The target is a DUF2799 domain-containing protein from Enterobacteriaceae.

Target sequence: MPRILVFALLFALAGCQLDSTAHAPTTGKTHWQQVGFEDAVSGAVAKDSSTLAANYNAVKPNREAYLKGYASGQQKICRPDFLYTWGVNGKLFPASCDGVDQATQLRAAWQRGMDQGAHDALNNR

Starting minibinder sequence: QQMMRQMSPRFRQRFRQFQRQMRRLRRMMRQNGGPELEREMMRRQAGQFAEQLNDEEHIVFMELFL

Computed backbone of the complex, before any changes:
Amino acid sequence: MPRILVFALLFALAGCQLDSTAHAPTTGKTHWQQVGFEDAVSGAVAKDSSTLAANYNAVKPNREAYLKGYASGQQKICRPDFLYTWGVNGKLFPASCDGVDQATQLRAAWQRGMDQGAHDALNNR
Amino acid sequence: QQMMRQMSPRFRQRFRQFQRQMRRLRRMMRQNGGPELEREMMRRQAGQFAEQLNDEEHIVFMELFL
Repeated sequence: MPRILVFALLFALAGCQLDSTAHAPTTGKTHWQQVGFEDAVSGAVAKDSSTLAANYNAVKPNREAYLKGYASGQQKICRPDFLYTWGVNGKLFPASCDGVDQATQLRAAWQRGMDQGAHDALNNR
Repeated sequence: QQMMRQMSPRFRQRFRQFQRQMRRLRRMMRQNGGPELEREMMRRQAGQFAEQLNDEEHIVFMELFL
């Protein structure tokens, strides 16, 4: 079954929009920390330097700042209470939490949320 | 199975976990008589999984899942 979906998407972080080729300003340390933070809280796998360069049209992505922001995002979401709610909303286990020490505990909390969300959906029909 | 062996260990783990979640979801929906809800929830979660994939993983996902 084909599924069509679209990215509506891109925001300028510092208010400056670049062109339609899906790249953003790439030189600020705060920018790269925010990029990493957003990747982690969205549940994405951490990107390597070549992927960051390609995705942001950047010659020298600041991967050190990126990883610092990524770690901050992980601290925000890789918690049992957060992932329970994540699961209740029907969201798949975030890949950004797969590598943390407590991943087994986190998956258990998330699975309880997923099961609850499925039961809620059945009850709301 | 040969495609799966060529993928990273991380992708293989994530795909297996996705498959387990789909089987669990289908079981719950089937037991409670929700075929339209089953299709919608499976479509939604498959879409989430696919959004996390790079181009190579996306091709493999389309071959294995569809």

All structures here are computed, and the binding outcomes are predictions drawn from them rather than measurements.

## Trial 1

Is the binder with Leu37→Ile, Arg43→Lys and Gln48→Ala predicted to bind better than the starting design?

Prediction: No, worse. In the binder's third helix, Gln48 hydrogen-bonds to the backbone of target Gly90 and Leu92, whereas alanine only grazes Gly90. Ile37 still meets target Leu122, and position 43 has no steady contact either way. Binder Gln17 also loses target Arg107. The missing hydrogen bonds are a likely cause, and the starting design remains the parent sequence.

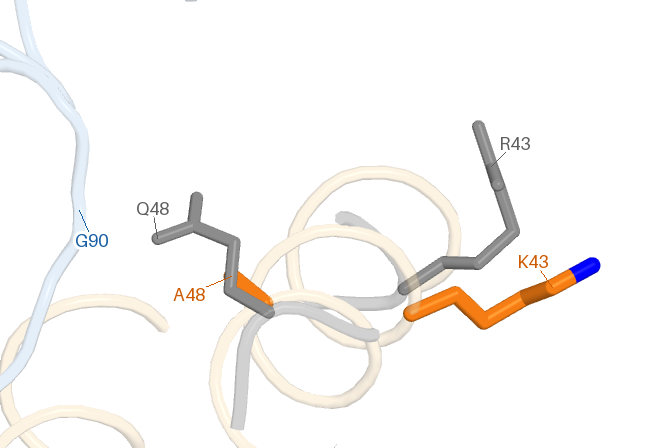
Gln48→Ala and Arg43→Lys near target Gly90, with the old binder overlaid on the new pose, old side chains gray, new ones orange and target residues blue. The close-ups each come from a single predicted structure, whose polar contacts are dashed; the description keeps to bonds found in a majority of the models.

## Trial 2

In what direction, if any, would Gln17→Ile and Met41→Lys move binding?

Prediction: Sharply downward, with no reliable bound structure. Gln17, in the second helix, hydrogen-bonds to target Arg107, which an isoleucine side chain cannot do. Met41, in the third, rests on target Ala118 and Ala121, where lysine would bring an unpaired charge. Either mismatch could be responsible.

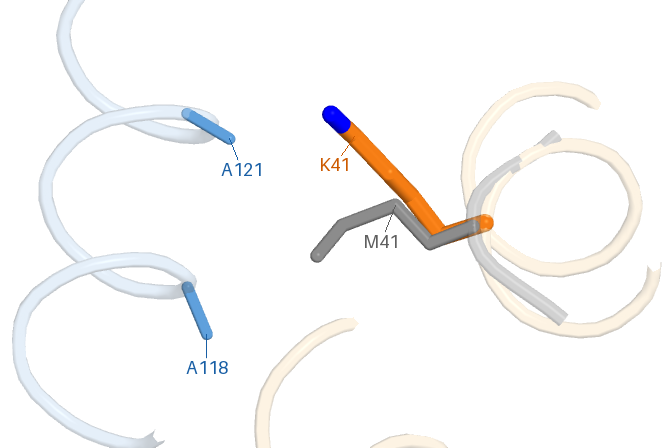
Met41→Lys beside target Ala118 and Ala121, overlaid on the parent pose.

## Trial 3

What happens to binding with Gln17→Phe, Phe18→Leu and Met41→Ser?

Prediction: It gets much weaker, and the binder cannot be placed with confidence. Phe17 offers target Arg107 no hydrogen-bond partner. The other swaps shrink nonpolar side chains, Phe18 against target Leu92 and Met41 against the two alanines, which probably leaves gaps.

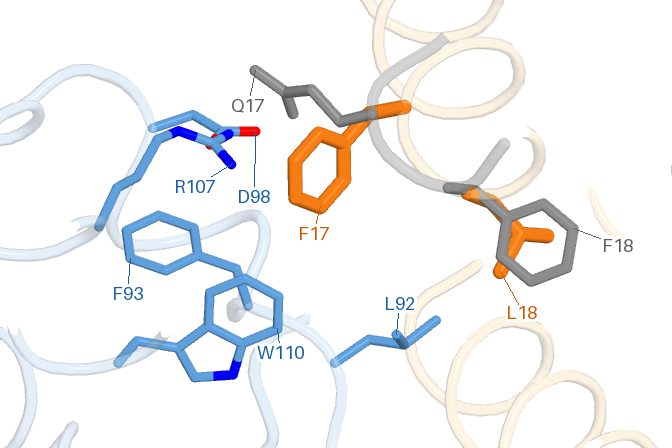
Gln17→Phe and Phe18→Leu among target Leu92, Phe93, Arg107 and Trp110.

## Trial 4

Does the variant with Arg10→Ile and Gly34→Gln lose affinity for the target?

Prediction: No, it gains affinity. Arg10, in the second helix, lies against target Val45 and hydrogen-bonds to the Ala95 backbone, while Ile10 merely brushes Val45. In the binder's loop, Gly34 hardly reaches target Arg125, but Gln34 settles against target Leu122. That added packing may outweigh the losses, which include binder Asn32's backbone bond to Arg125, though neither swap is tested alone. This variant becomes the parent sequence.

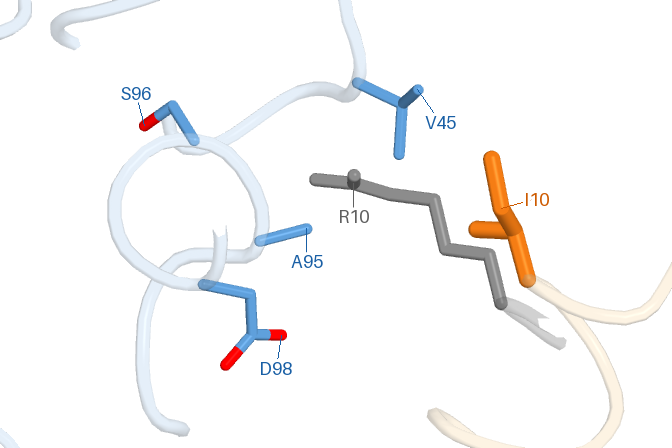
Arg10→Ile near target Val45 and Ala95.

## Trial 5

Does binding rise after Leu37→Ile, Phe49→Gln and Asp55→Val?

Prediction: No, it falls steeply, leaving no dependable pose. Leu37 now lies against target Ala121 and Leu122, a fit that isoleucine's earlier branching may disturb. Gln49 puts a polar group where phenylalanine lightly touches target Leu92. Asp55, in the fourth helix, has no steady target contact to lose.

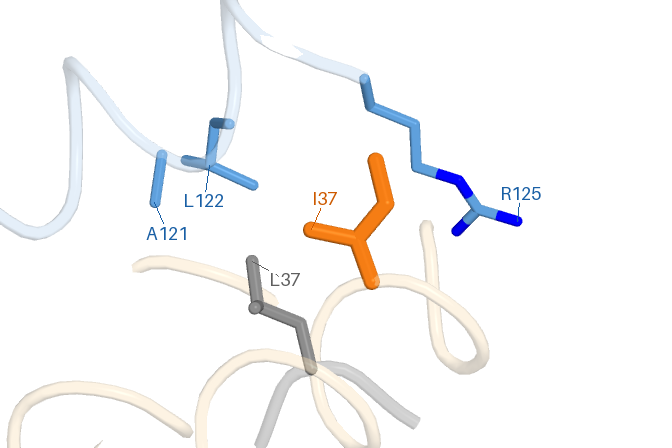
Leu37→Ile beside target Ala121, Leu122 and Arg125.

## Trial 6

Suppose someone swapped in Arg24→Tyr, Met28→Glu and Asp55→Asn. Would that be an upgrade for binding?

Prediction: No, a large downgrade, with no trustworthy complex. In the second helix, Arg24 forms a salt bridge with target Asp115, and Met28 nestles among target Asp115, Ala118, His119 and Leu122. Removing the positive charge and adding a negative one nearby plausibly turns attraction into repulsion.

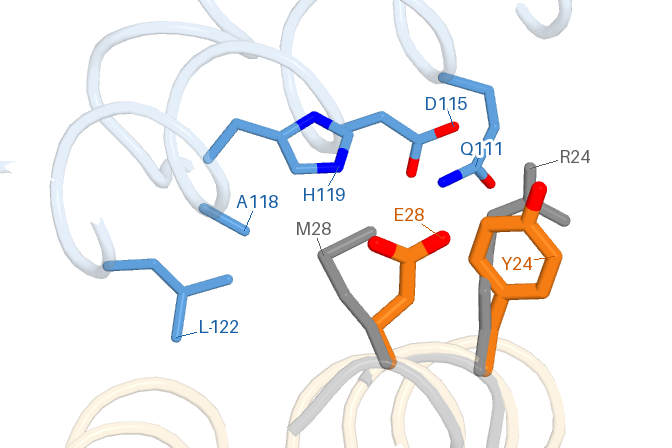
Met28→Glu and Arg24→Tyr near target Asp115, Ala118, His119 and Leu122, overlaid on the parent pose.

## Trial 7

Is the variant with Arg14→Lys, Arg24→Ala and Gln48→Glu predicted to be the better binder?

Prediction: No, far worse, and its placement is uncertain. Lys14 keeps the charge but alters the shape of a second-helix residue resting on target Ala95. Ala24 cannot pair with target Asp115. Glu48 lacks glutamine's hydrogen-bond donor, which probably matters beside the backbone of target Gly90 and Leu92.

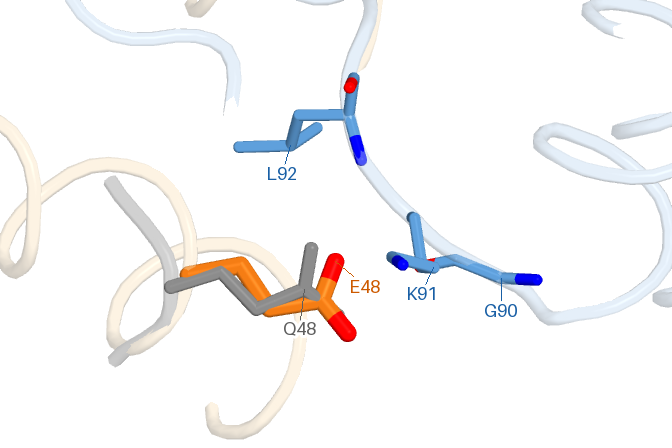
Gln48→Glu by target Gly90, Lys91 and Leu92, overlaid on the parent pose.

## Trial 8

Which way, if any, would Ile10→Ala, Arg14→Met and Asp55→Asn move binding?

Prediction: Far downward, without a convincing pose. Ile10 only skims target Val45, Arg14 leans on target Ala95, and Asp55 has no lasting contact. Such modest contacts do not explain so large a drop.

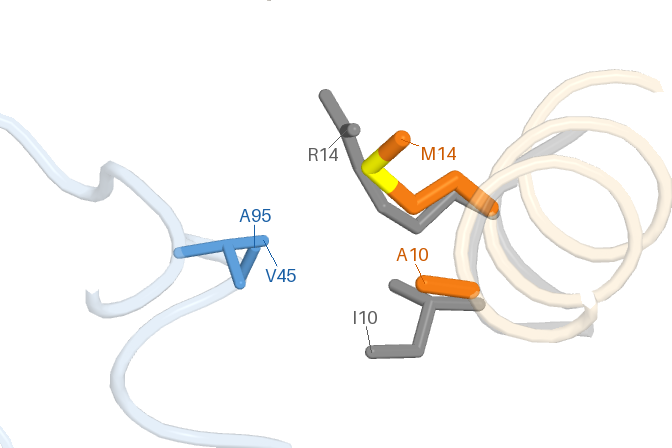
Arg14→Met and Ile10→Ala near target Val45 and Ala95, overlaid on the parent pose.

## Trial 9

What happens to binding if we go with Met29→Glu and Gln48→Glu?

Prediction: It weakens greatly, and no clear binding mode emerges. Met29, in the second helix, covers the nonpolar target Leu122, while Gln48 bonds to the target backbone. Both sites would receive a carboxylate, which is costly to shield from water and probably suits neither.

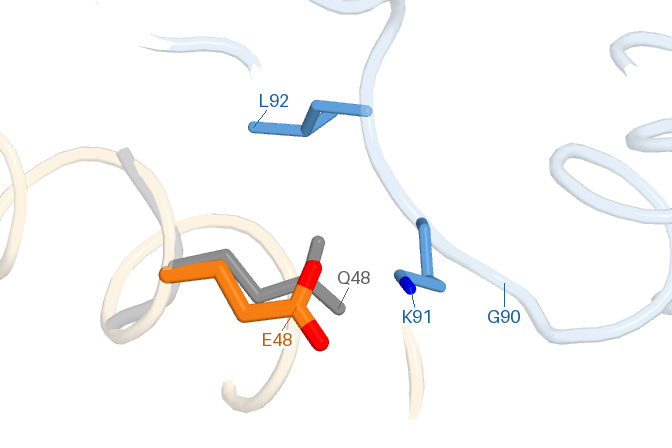
Gln48→Glu beside target Gly90, Lys91 and Leu92, overlaid on the parent pose.

## Trial 10

Does the variant with Leu37→Glu, Gln48→Glu and Phe49→Trp lose affinity?

Prediction: Yes, a great deal, and the modelled complex is unreliable. Glu37 would set a charge against target Ala121 and Leu122, Glu48 again lacks a donor, and Trp49 adds bulk near target Leu92. Gln48→Glu recurs in these steep drops, making it suspect, but always alongside other swaps.

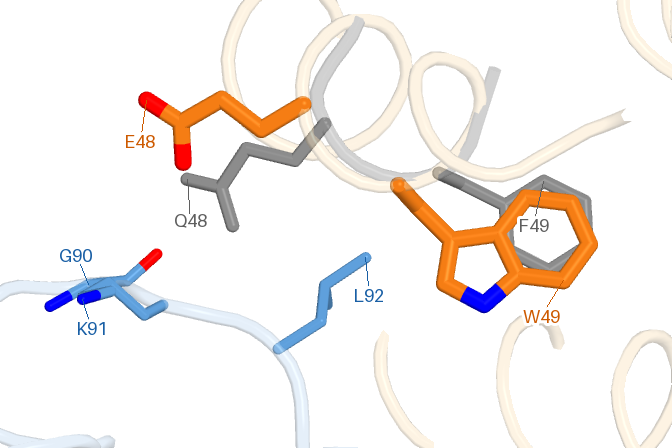
Gln48→Glu and Phe49→Trp near target Gly90, Lys91 and Leu92, overlaid on the parent pose.

## Trial 11

Does binding rise after Gln17→Met, Leu37→Ile and Gln52→Thr?

Prediction: No, it falls a long way. Met17 still touches target Arg107 but loses the hydrogen bond. Ile37 keeps target Leu122 and gives up Ala121. In the third helix, the shorter Thr52 loses glutamine's contact with target Ala44. These small losses may add up.

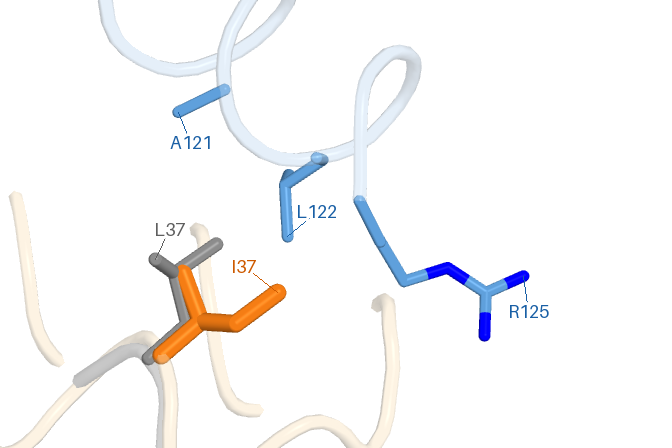
Leu37→Ile next to target Ala121, Leu122 and Arg125.

## Trial 12

Would swapping in Arg14→Trp, Met28→Asn and Gln45→Met be an upgrade?

Prediction: No, a major downgrade, in a different pose. Met45, in the third helix, keeps glutamine's contact with target Leu92 and adds Trp110 and Met114. However, Trp14 leaves target Ala95 for glancing contacts, and Asn28 abandons the patch around target Ala118 and Leu122, only grazing Gln111. A short polar residue probably cannot anchor that patch.

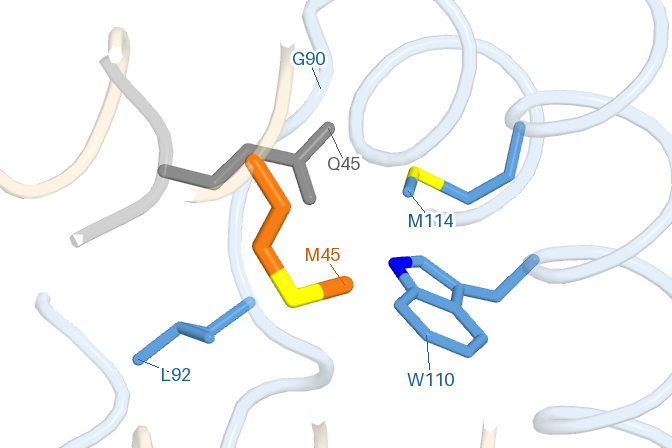
Gln45→Met among target Gly90, Leu92, Trp110 and Met114.

## Trial 13

Is the variant with Phe18→Trp and Gln48→Asn predicted to bind better?

Prediction: No, much worse. Trp18 retains the contact with target Leu92. Asn48, one carbon shorter than glutamine, loses the backbone hydrogen bonds and just skims target Asn89 and Gly90. The pose shifts, separating binder Gln17 from target Arg107 and binder Gln34 from target Leu122. Either the lost reach or the added bulk could drive this.

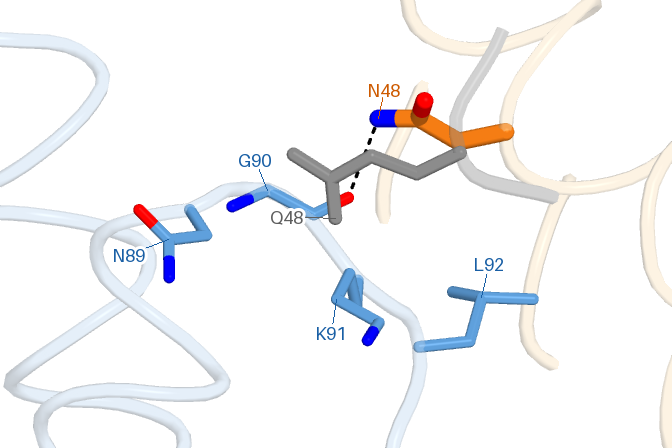
Gln48→Asn beside target Asn89, Gly90, Lys91 and Leu92.

## Trial 14

In what direction, if any, would Arg24→Asn and Met29→Phe move binding?

Prediction: Steeply downward, with the binder's position left in doubt. Asn24 is too short and lacks the charge to reproduce the salt bridge with target Asp115. Phe29 stays nonpolar, but its rigid ring may fit target Leu122 less well than flexible methionine.

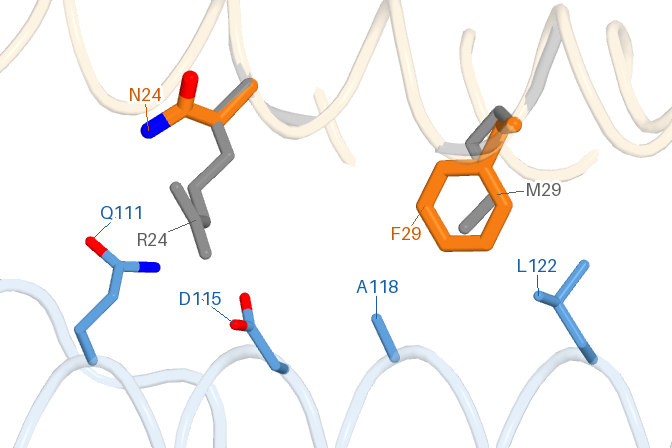
Met29→Phe and Arg24→Asn near target Asp115, Ala118 and Leu122, overlaid on the parent pose.

## Trial 15

What happens to binding with Gln17→Glu, Met28→Phe and Gln45→Arg?

Prediction: It improves. Glu17 turns the hydrogen bond with target Arg107 into a salt bridge. Phe28 covers target Ala118, His119 and Leu122, dropping methionine's contact with Asp115. Arg45 leaves target Leu92, rests on Gly90 and hydrogen-bonds to the Met114 backbone.

Nearby, binder Arg14 gains target Leu92 and a bond to the Phe93 backbone, while binder Phe18 loses Leu92. Binder Met29 moves from target Leu122 to Ala118, which binder Met41 releases. Better charge pairing and aromatic packing may both contribute, though no swap is isolated. This variant becomes the parent sequence.

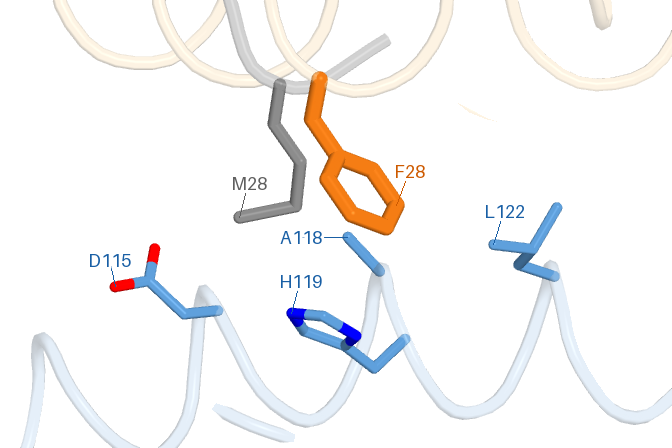
Met28→Phe among target Asp115, Ala118, His119 and Leu122.

## Trial 16

Does the variant with Phe28→Gln and Arg45→Val lose affinity?

Prediction: Yes, heavily, and it binds in a different pose. Gln28 leaves the patch that phenylalanine covers and scarcely reaches target Gln111, echoing asparagine at this position. Val45 touches target Leu92 and Met114 but loses arginine's hydrogen bond. Both losses probably loosen the fit.

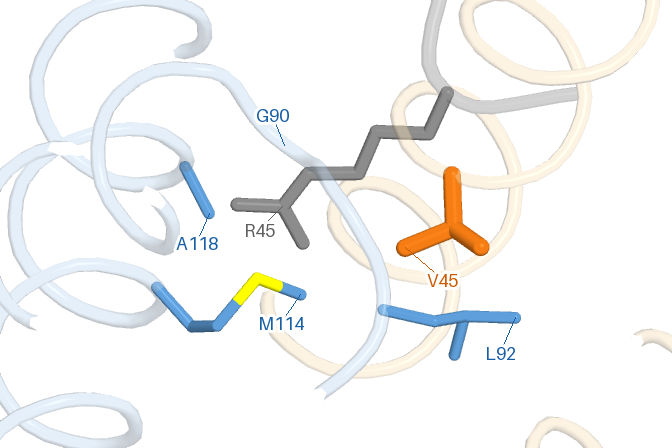
Arg45→Val near target Gly90, Leu92, Met114 and Ala118.

## Trial 17

Does binding rise after Gln21→Asn, Leu25→Tyr and Arg45→Lys?

Prediction: No, it plunges, with no credible pose. In the second helix, Gln21 lies against target Trp110 and Met114 and hydrogen-bonds to Gln111, which asparagine may not reach. Tyr25 could crowd target Ala118, which leucine only brushes. Lys45 keeps the charge but lacks arginine's broad hydrogen-bonding tip.

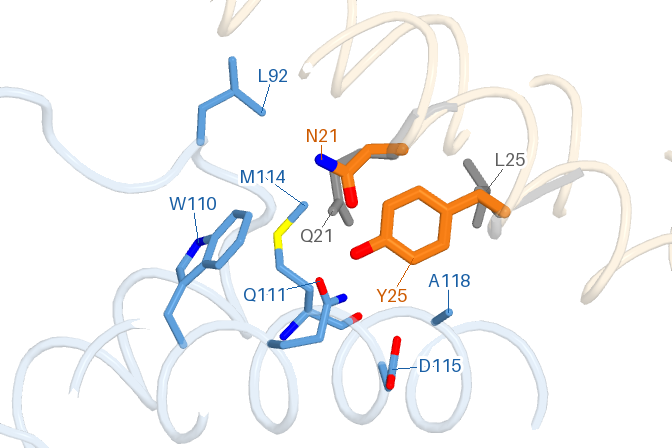
Gln21→Asn and Leu25→Tyr near target Trp110, Gln111, Met114 and Ala118, overlaid on the parent pose.

## The resulting design

The best design comes from trial 15 and carries Arg10→Ile, Gln17→Glu, Met28→Phe, Gly34→Gln and Gln45→Arg. It is predicted to bind far better than the start, with a confidently modelled interface.

Final sequence: QQMMRQMSPIFRQRFREFQRQMRRLRRFMRQNGQPELEREMMRRRAGQFAEQLNDEEHIVFMELFL

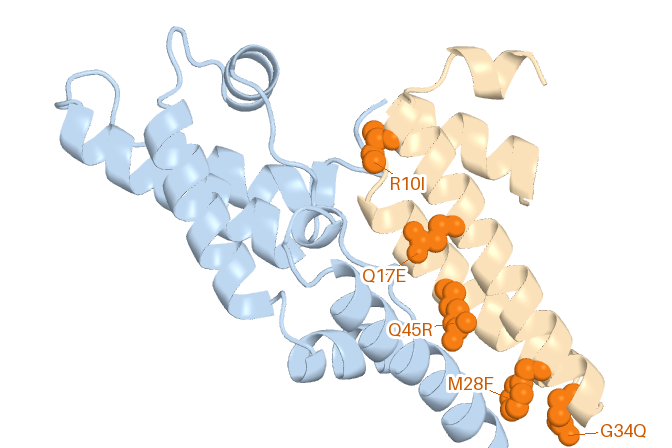
The final complex, with the target pale blue, the binder pale orange and side chains changed from the start as orange spheres.

## What this target wants

Since swaps always come in groups, these preferences are inferences. Along the binder's second helix, the predictions favor complementary charges: Glu17 opposite target Arg107 and Arg24 opposite target Asp115. Between them, Gln21 supplies a long polar side chain for target Trp110, Gln111 and Met114.

The target patch spanning Ala118 to Leu122 favors sizeable nonpolar side chains, namely binder Phe28, Met29, Leu37 and Met41, with Gln34 at its edge. The target loop from Asn89 to Phe93 favors long hydrogen-bond donors: in the final model, binder Gln48 bonds to the Asn89 backbone and Arg14 to that of Phe93. Binder Arg45 reaches the target Met114 backbone, and binder Phe49 covers target Leu92.

The predictions argue against nonpolar residues at binder position 17, losing the positive charge at 24, polar or charged replacements at 28, 29, 37 and 41, and shortening or acidifying Gln48. Even conservative swaps such as Leu37→Ile deserve caution.